A binder to this site on a DUF1617 family protein has to meet two kinds of surface at once. One is an exposed β-strand edge, whose backbone offers hydrogen bonds in a fixed geometry. The other is formed by neighboring helices, where nonpolar side chains lie among polar and charged ones that are costly to take out of water. Every structure and binding effect described here is computed, not measured.

Target sequence: MKKQLKNSEMVVMVQNLRPLLQLRNKIGYIAARNFRMLSTALTEYEAFKHDLINKYGEPDKDESGNETGTISIKVGSPNFKAFCDELAPFNEMEHEVELMTAKYEDTIGCLSGEEILLLDWMLED

Starting minibinder, 70 residues: MTPEQRALIERLLEEIGDNADILISRDPSGESRFVVESDTISEERREEIADELNAIREFALDYLWERLNQ

Predicted starting complex, target first:
Amino acid sequence: MKKQLKNSEMVVMVQNLRPLLQLRNKIGYIAARNFRMLSTALTEYEAFKHDLINKYGEPDKDESGNETGTISIKVGSPNFKAFCDELAPFNEMEHEVELMTAKYEDTIGCLSGEEILLLDWMLED
Amino acid sequence: MTPEQRALIERLLEEIGDNADILISRDPSGESRFVVESDTISEERREEIADELNAIREFALDYLWERLNQ
């Protein structure tokens, strides 16, 4: 099944799939396949997010004043706002992603009702 | 984002108040992560808070952006 998805939608879908990755059944297999497809499609978005952290962040220093190699942005700072504002248009960019579907009946005894509702996008009759 | 995830973030923000900073960090070898820094909150508790935020990192990032741009 091919879908046009925004980066903002895909990050939500990846987060919702993560608890299913430990399942040792058909649902776990499908979840892992979809997780990989979505993560691959998010590669450029994640790279851009990292570039923005480099742009708006500051190097972290250890107790001796040496740079650790980590770059950080304080949440709530003007630079955090700038980072988020610049990232926001990329949340709306779409990618075509091919996803695997599962049957609702395959979730019985495996997923909670809440999980079924969150994963409706990959379920079919 | 679920109401439970939103409530979690708000509870964590209320707990830290003005006693800690939350950062979004990038290290040389990994993906971005939330980090909590504080002079008054124990290292153990700071790590627990960070772990909870990172378990829902993308939801937390989106929510904190919306919340703090008001």

The binder lays its first strand alongside target residues Ile71 to Val75 and sets its third helix against the target's helices. Each step makes one or more mutations in the working design, the best binder so far.

The first step makes L68Y in the third helix. The variant brings no predicted gain and no loss. Tyrosine keeps the leucine's contacts with target Val75 and Phe80 and also reaches Gly76, so there appears to be room for a ring but little reward.

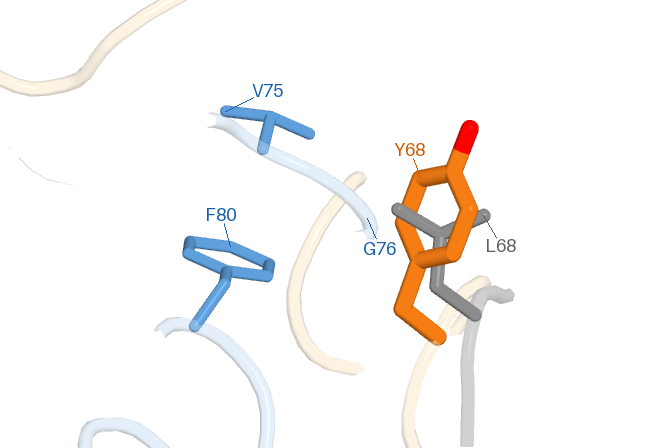
L68Y beside target Val75, Gly76 and Phe80, with the old side chain gray, the new one orange and target residues blue. Throughout, dashed lines are the polar contacts of just the one model drawn; a bond that most other predictions lack is treated as absent in the text.

The next step combines L23H, I56V and F59G, which would seem to leave computed affinity where it was. Histidine lies against target Ser72, Ile73 and Lys74 as leucine does, and loop position 56 still only grazes target Gln15. Glycine gives up the phenylalanine's contact with target Val12, perhaps offset by new hydrogen bonds from binder Glu58 and Asn69 to target Tyr45 and Lys81, respectively.

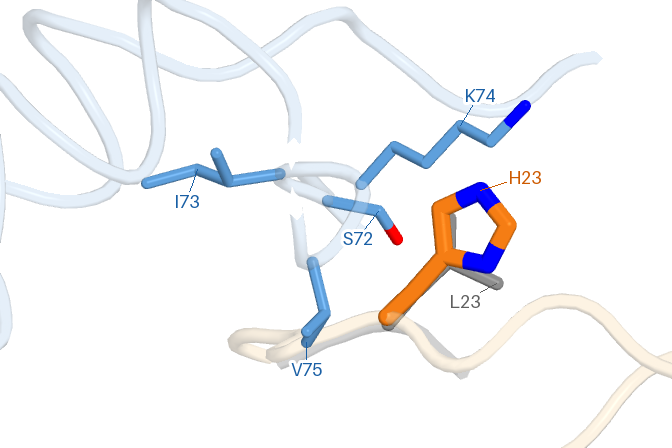
L23H with target Ser72, Ile73, Lys74 and Val75.

For L23V, P28S and W65R, the predicted outcome is no real change in binding. Valine preserves the strand contacts, while the loop serine makes less of target Gly69 than proline does. Binder Arg65 replaces the tryptophan's hydrogen bond to target Asp85 with a salt bridge and reaches Ala88, without net benefit to the variant.

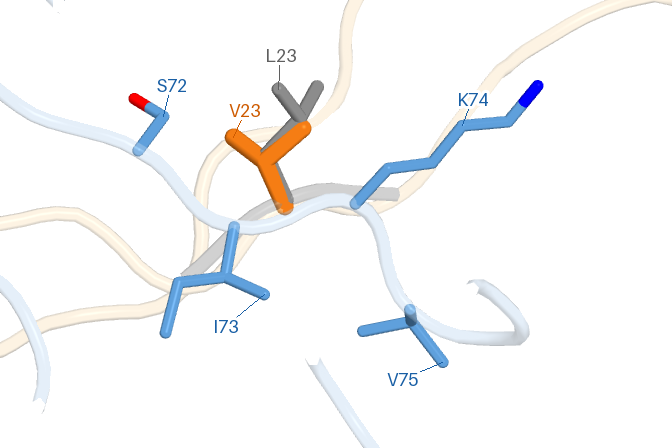
L23V against target Ser72 to Val75.

Under E4D, L23M and L61M, modelled binding is preserved. Shortening Glu4 in the binder's first helix removes a close approach to the like-charged target Glu114. Methionine, a flexible stand-in for leucine, loses target Ile73 at position 23 but keeps target Phe80 and Phe83 at position 61.

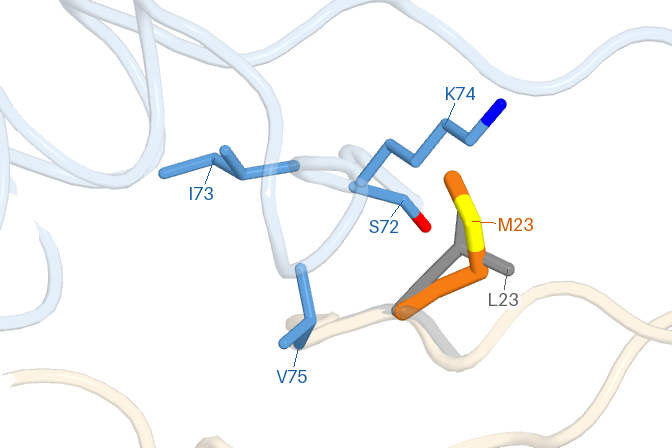
L23M alongside target Ser72 to Val75.

With E31T, the binder's predicted hold on the target is unchanged. Glu31, in the binder's second strand, only brushes target His50, and threonine makes no lasting contact, so little seems to be at stake.

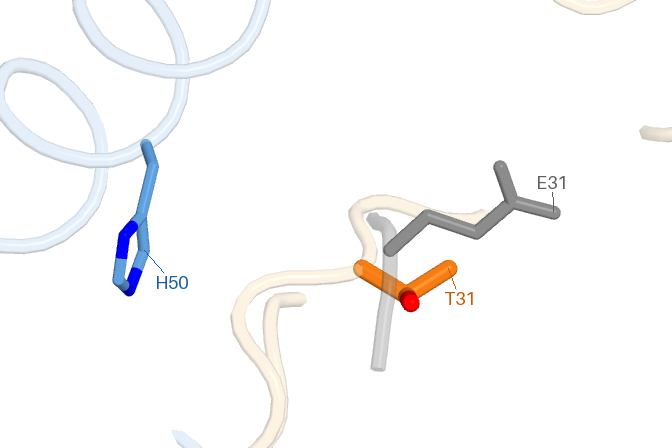
E31T near target His50.

The variant carrying P28Q and L64E is predicted neither to gain nor to lose. Glutamine takes over the proline's contact with target Gly69. Binder Glu64 meets target Val75 and Phe80, plausibly through its methylene groups, and binder Phe34 settles against Val75 too.

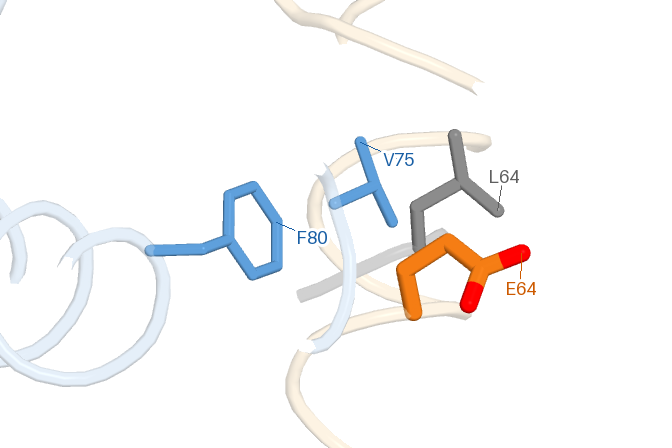
L64E with target Val75 and Phe80.

Together, E4S, L23Q and R26K appear to leave expected affinity as it stands. Serine removes the like-charge pairing with target Glu114, and glutamine lets go of target Ile73. In the first strand, binder Lys26 rests on target His50 and Ile53 as arginine does, and hydrogen-bonds to target Asn54. Both side chains have long aliphatic stems, which may make them interchangeable here.

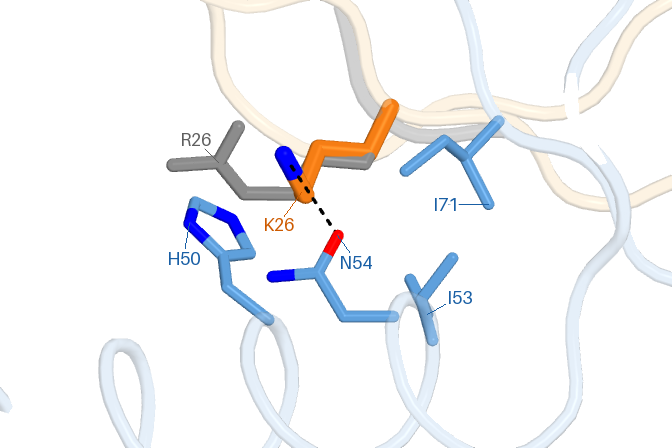
R26K among target His50, Ile53, Asn54 and Ile71.

The computed outcome of G30L with L64V is a large loss of binding. In the second strand, binder Leu30 gains packing and a backbone hydrogen bond with target His50. Binder Val64 touches target Phe80 in place of Val75, which also loses binder Leu68. Uncovering Val75 could be costly, or the strand may need glycine's conformational freedom; the pair cannot separate these readings.

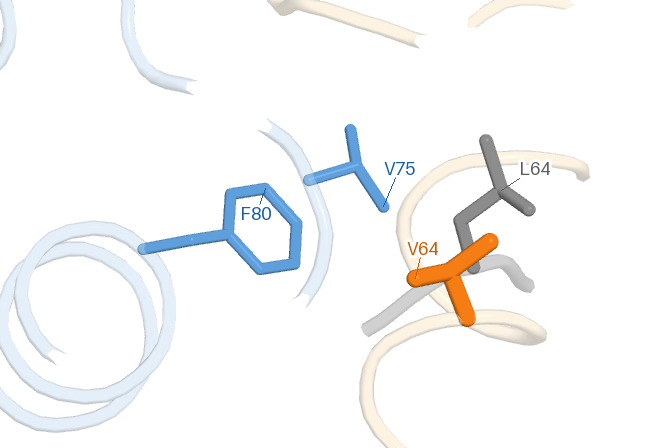
L64V with target Val75 and Phe80.

Under I24S, S25I and I56Q, predicted binding is severely impaired. Binder Ser24 keeps the backbone hydrogen bond to target Ile73 but loses the isoleucine's packing against Ile73 and Phe80. Binder Ile25 touches target Thr70 and Ser72 but has no hydroxyl for bonding to the latter, and position 56 leaves target Gln15. Lost nonpolar contact at 24 is a plausible cause, though it is not isolated.

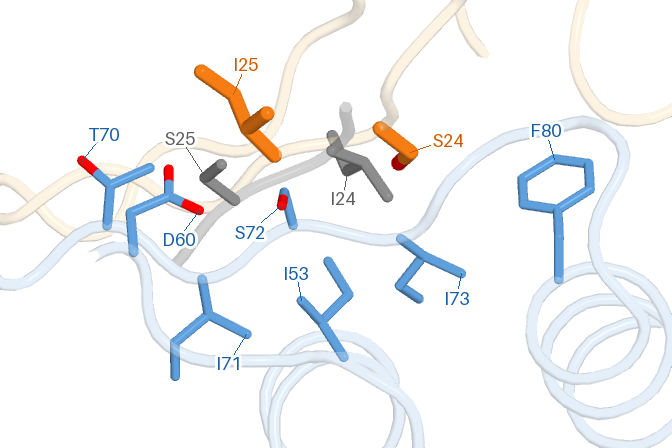
I24S and S25I with target Ile53, Thr70 to Ile73 and Phe80.

With D21W and I24W, the modelled hold stays about the same. Binder Trp21 lies against target Lys74 without the aspartate's salt bridge. Binder Trp24 maintains the backbone pairing and exchanges packing with target Ile73 and Phe80 for Phe83. Position 24 thus seems to accept quite different hydrophobic shapes.

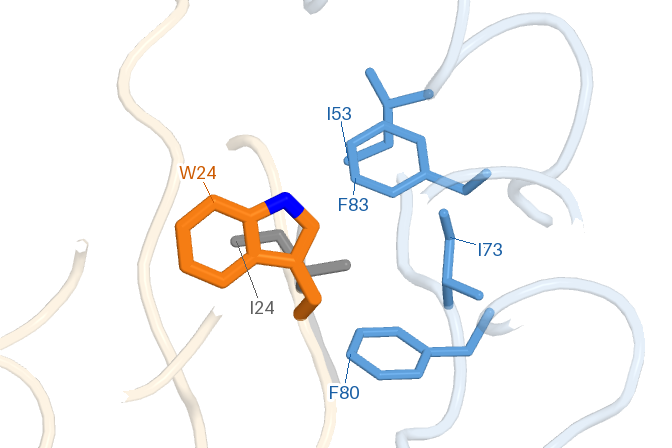
I24W among target Ile53, Ile73, Phe80 and Phe83.

The L23I, G30L and F34Y variant is one to drop, predicted to bind far worse. It cannot be placed reliably on the target, so contacts offer no explanation. Suspicion falls on G30L, now shared by two badly weakened variants, although neither tests it alone.

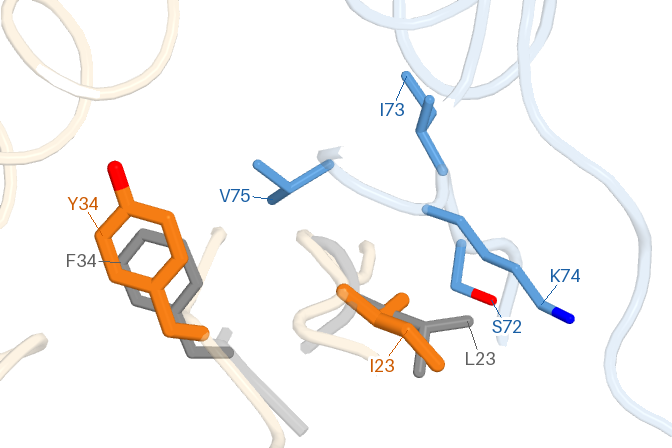
L23I and F34Y with target Ser72 to Val75.

D21S, in the first strand, would seem to leave predicted affinity where it was. Serine still touches target Lys74 but cannot form the salt bridge. That ion pair apparently contributes little, as is common when water competes for both charges.

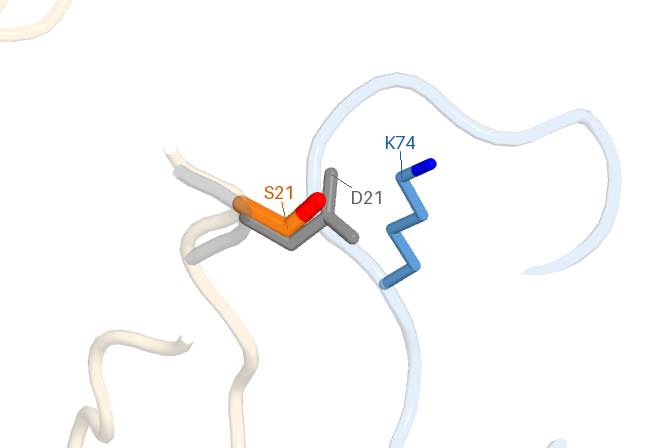
D21S beside target Lys74.

The outcome of F34L is no real change in computed binding. The second strand loses a glancing contact with target Val75. Elsewhere, binder Thr2 meets target Leu118 and binder Trp65 loses its hydrogen bond to target Asp85. The starting sequence remains the working design.

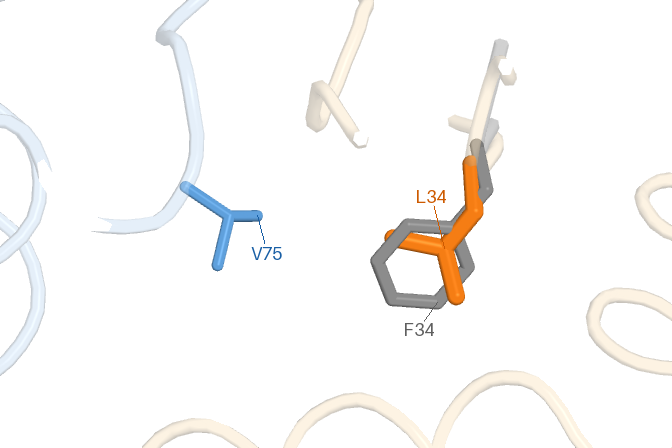
F34L near target Val75.

Under I24L and L68S, predicted binding is improved, and both mutations enter the working design. Binder Leu24 retains the backbone bond to target Ile73, but its side chain now meets target Ile53 and Phe83 instead of Ile73 and Phe80. Leucine branches farther from the backbone than isoleucine, which may suit the reach toward these helices. Binder Ser68 gives up target Val75 and Phe80, while its neighbor Asn69 gains a hydrogen bond to target Lys81. Either mutation could be responsible.

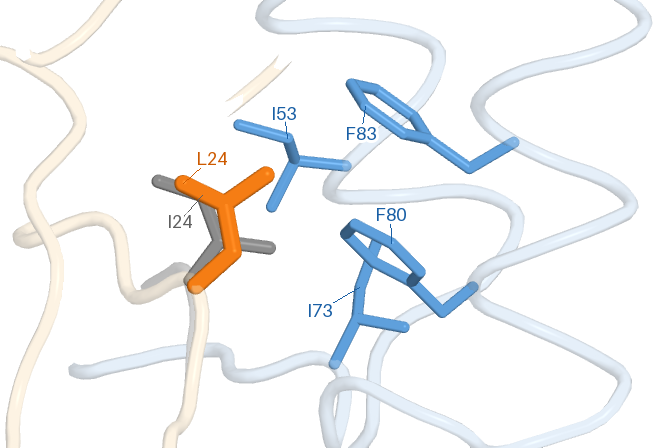
I24L among target Ile53, Ile73, Phe80 and Phe83.

With R26N, E58Q and W65Y, the modelled hold tightens, and all three are carried forward. Binder Asn26 stays against target His50 and Ile53 and adds hydrogen bonds to the target's His50 backbone and Asn54. Neutral Gln58 on the binder sheds both a salt bridge with target Lys49 and a likely repulsion from Glu46, and rests on target Val11 and Val12. Binder Tyr65, like tryptophan, offers a ring to target Cys84 and a hydrogen bond to Asp85. The gain belongs to the set.

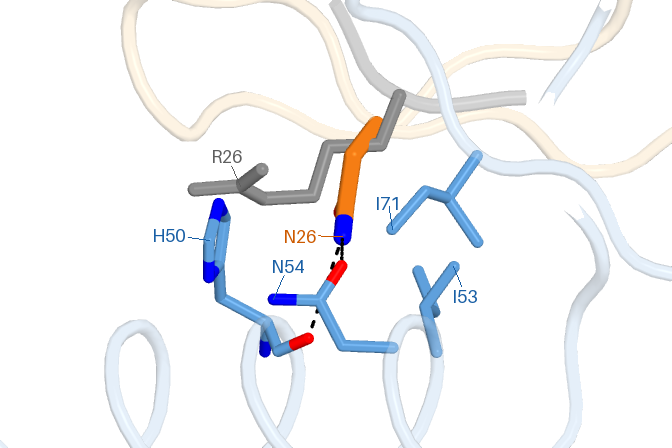
R26N among target His50, Ile53, Asn54 and Ile71.

The N26L variant is a keeper, predicted to bind better, and becomes the working design. Leucine forfeits the asparagine's side-chain hydrogen bonds but keeps its contacts with target His50 and Ile53 and the backbone pairing with Ile71. Binder Ala55 also gains a backbone hydrogen bond to target Gln15. A reasonable inference is that nonpolar burial pays better at 26 than hydrogen bonds that must first be won from water.

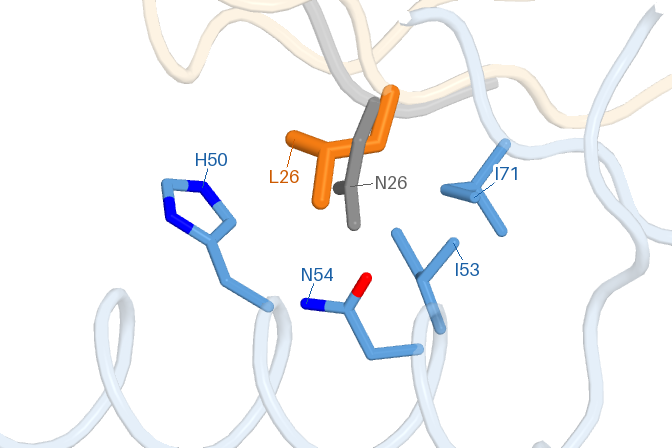
N26L among target His50, Ile53, Asn54 and Ile71.

L61G, in the third helix, appears to leave computed affinity level, and is not adopted. The leucine's contact with target Phe80 disappears and glycine supplies nothing in its place. The contacts do not explain why this costs so little.

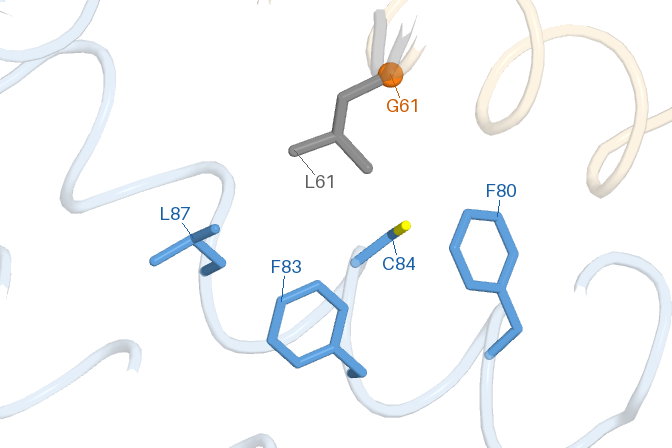
L61G with target Phe80, Phe83, Cys84 and Leu87.

The predicted outcome of A55Y is a loss of binding, so alanine stays. This position in the second helix loses its backbone hydrogen bond to target Gln15, which tyrosine merely skims. The bulky ring may keep the backbone from approaching closely.

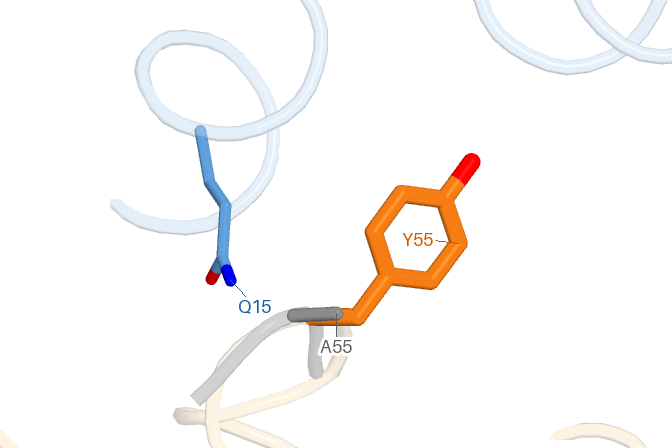
A55Y near target Gln15.

Under S32L, L61F and S68K, modelled binding is greatly impaired, and the working design stands. Yet each new side chain adds contact: Leu32 in the second strand with target Ile53, Phe61 with target Phe83 and Cys84, and Lys68 with target Gly76 and Lys81. Meanwhile, hydrogen bonds vanish between binder Asn54 and target Gln15, and between binder Asn69 and target Lys81. The combined bulk may shift the binder in its seat.

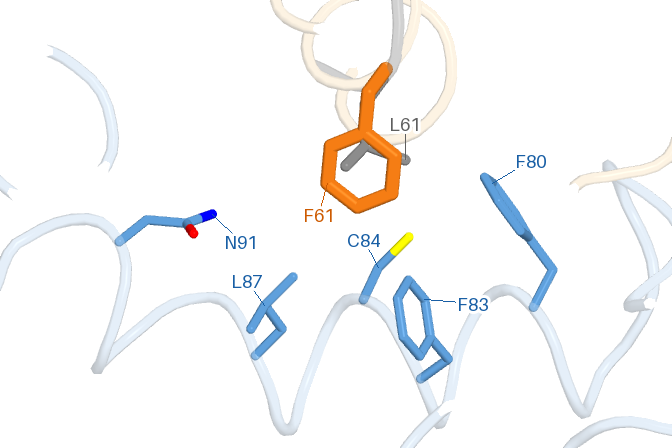
L61F with target Phe80, Phe83, Cys84, Leu87 and Asn91.

The best design overall carries I24L, R26L (by way of asparagine), E58Q, W65Y and L68S. It is predicted to bind far better than the start, and its interface is modelled with confidence.

Final sequence: MTPEQRALIERLLEEIGDNADILLSLDPSGESRFVVESDTISEERREEIADELNAIRQFALDYLYERSNQ

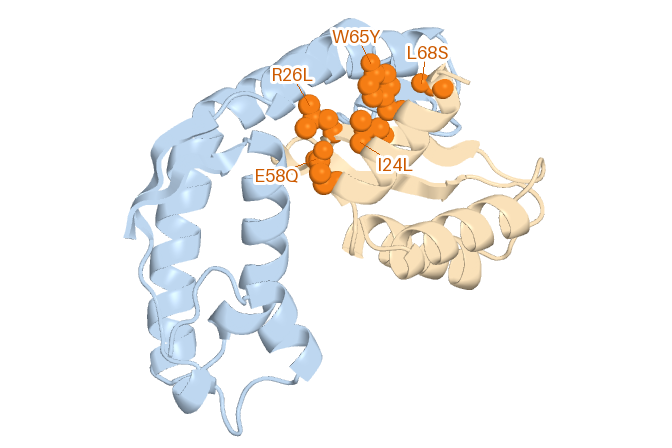
The final complex, with the target pale blue, the binder pale orange and side chains that differ from the start as orange spheres.

The predictions favor a binder whose strand pairs, through the backbone at positions 22, 24 and 26, with target Val75, Ile73 and Ile71, and presents hydrophobic side chains to the adjoining helices. Leucine at 26, against target His50 and Ile53, has the most direct support. Leucine at 24, reaching target Ile53 and Phe83, is favored in company with serine at 68. Along the third helix, the favored combination includes a neutral amide at 58 and a hydrogen-bonding aromatic at 65, though neither is tested alone. A small residue at 55 appears to protect the backbone bond to target Gln15.

Binder positions 21, 23, 28 and 31 tolerate the varied chemistry of the neutral steps, and 61 can lose its side chain altogether. The predictions argue against tyrosine at 55 and, less specifically, against combinations that replace Gly30, put a small polar residue at 24 while removing the Ser25 hydroxyl, or enlarge 32, 61 and 68 together. At this site, more contact does not by itself mean stronger predicted binding.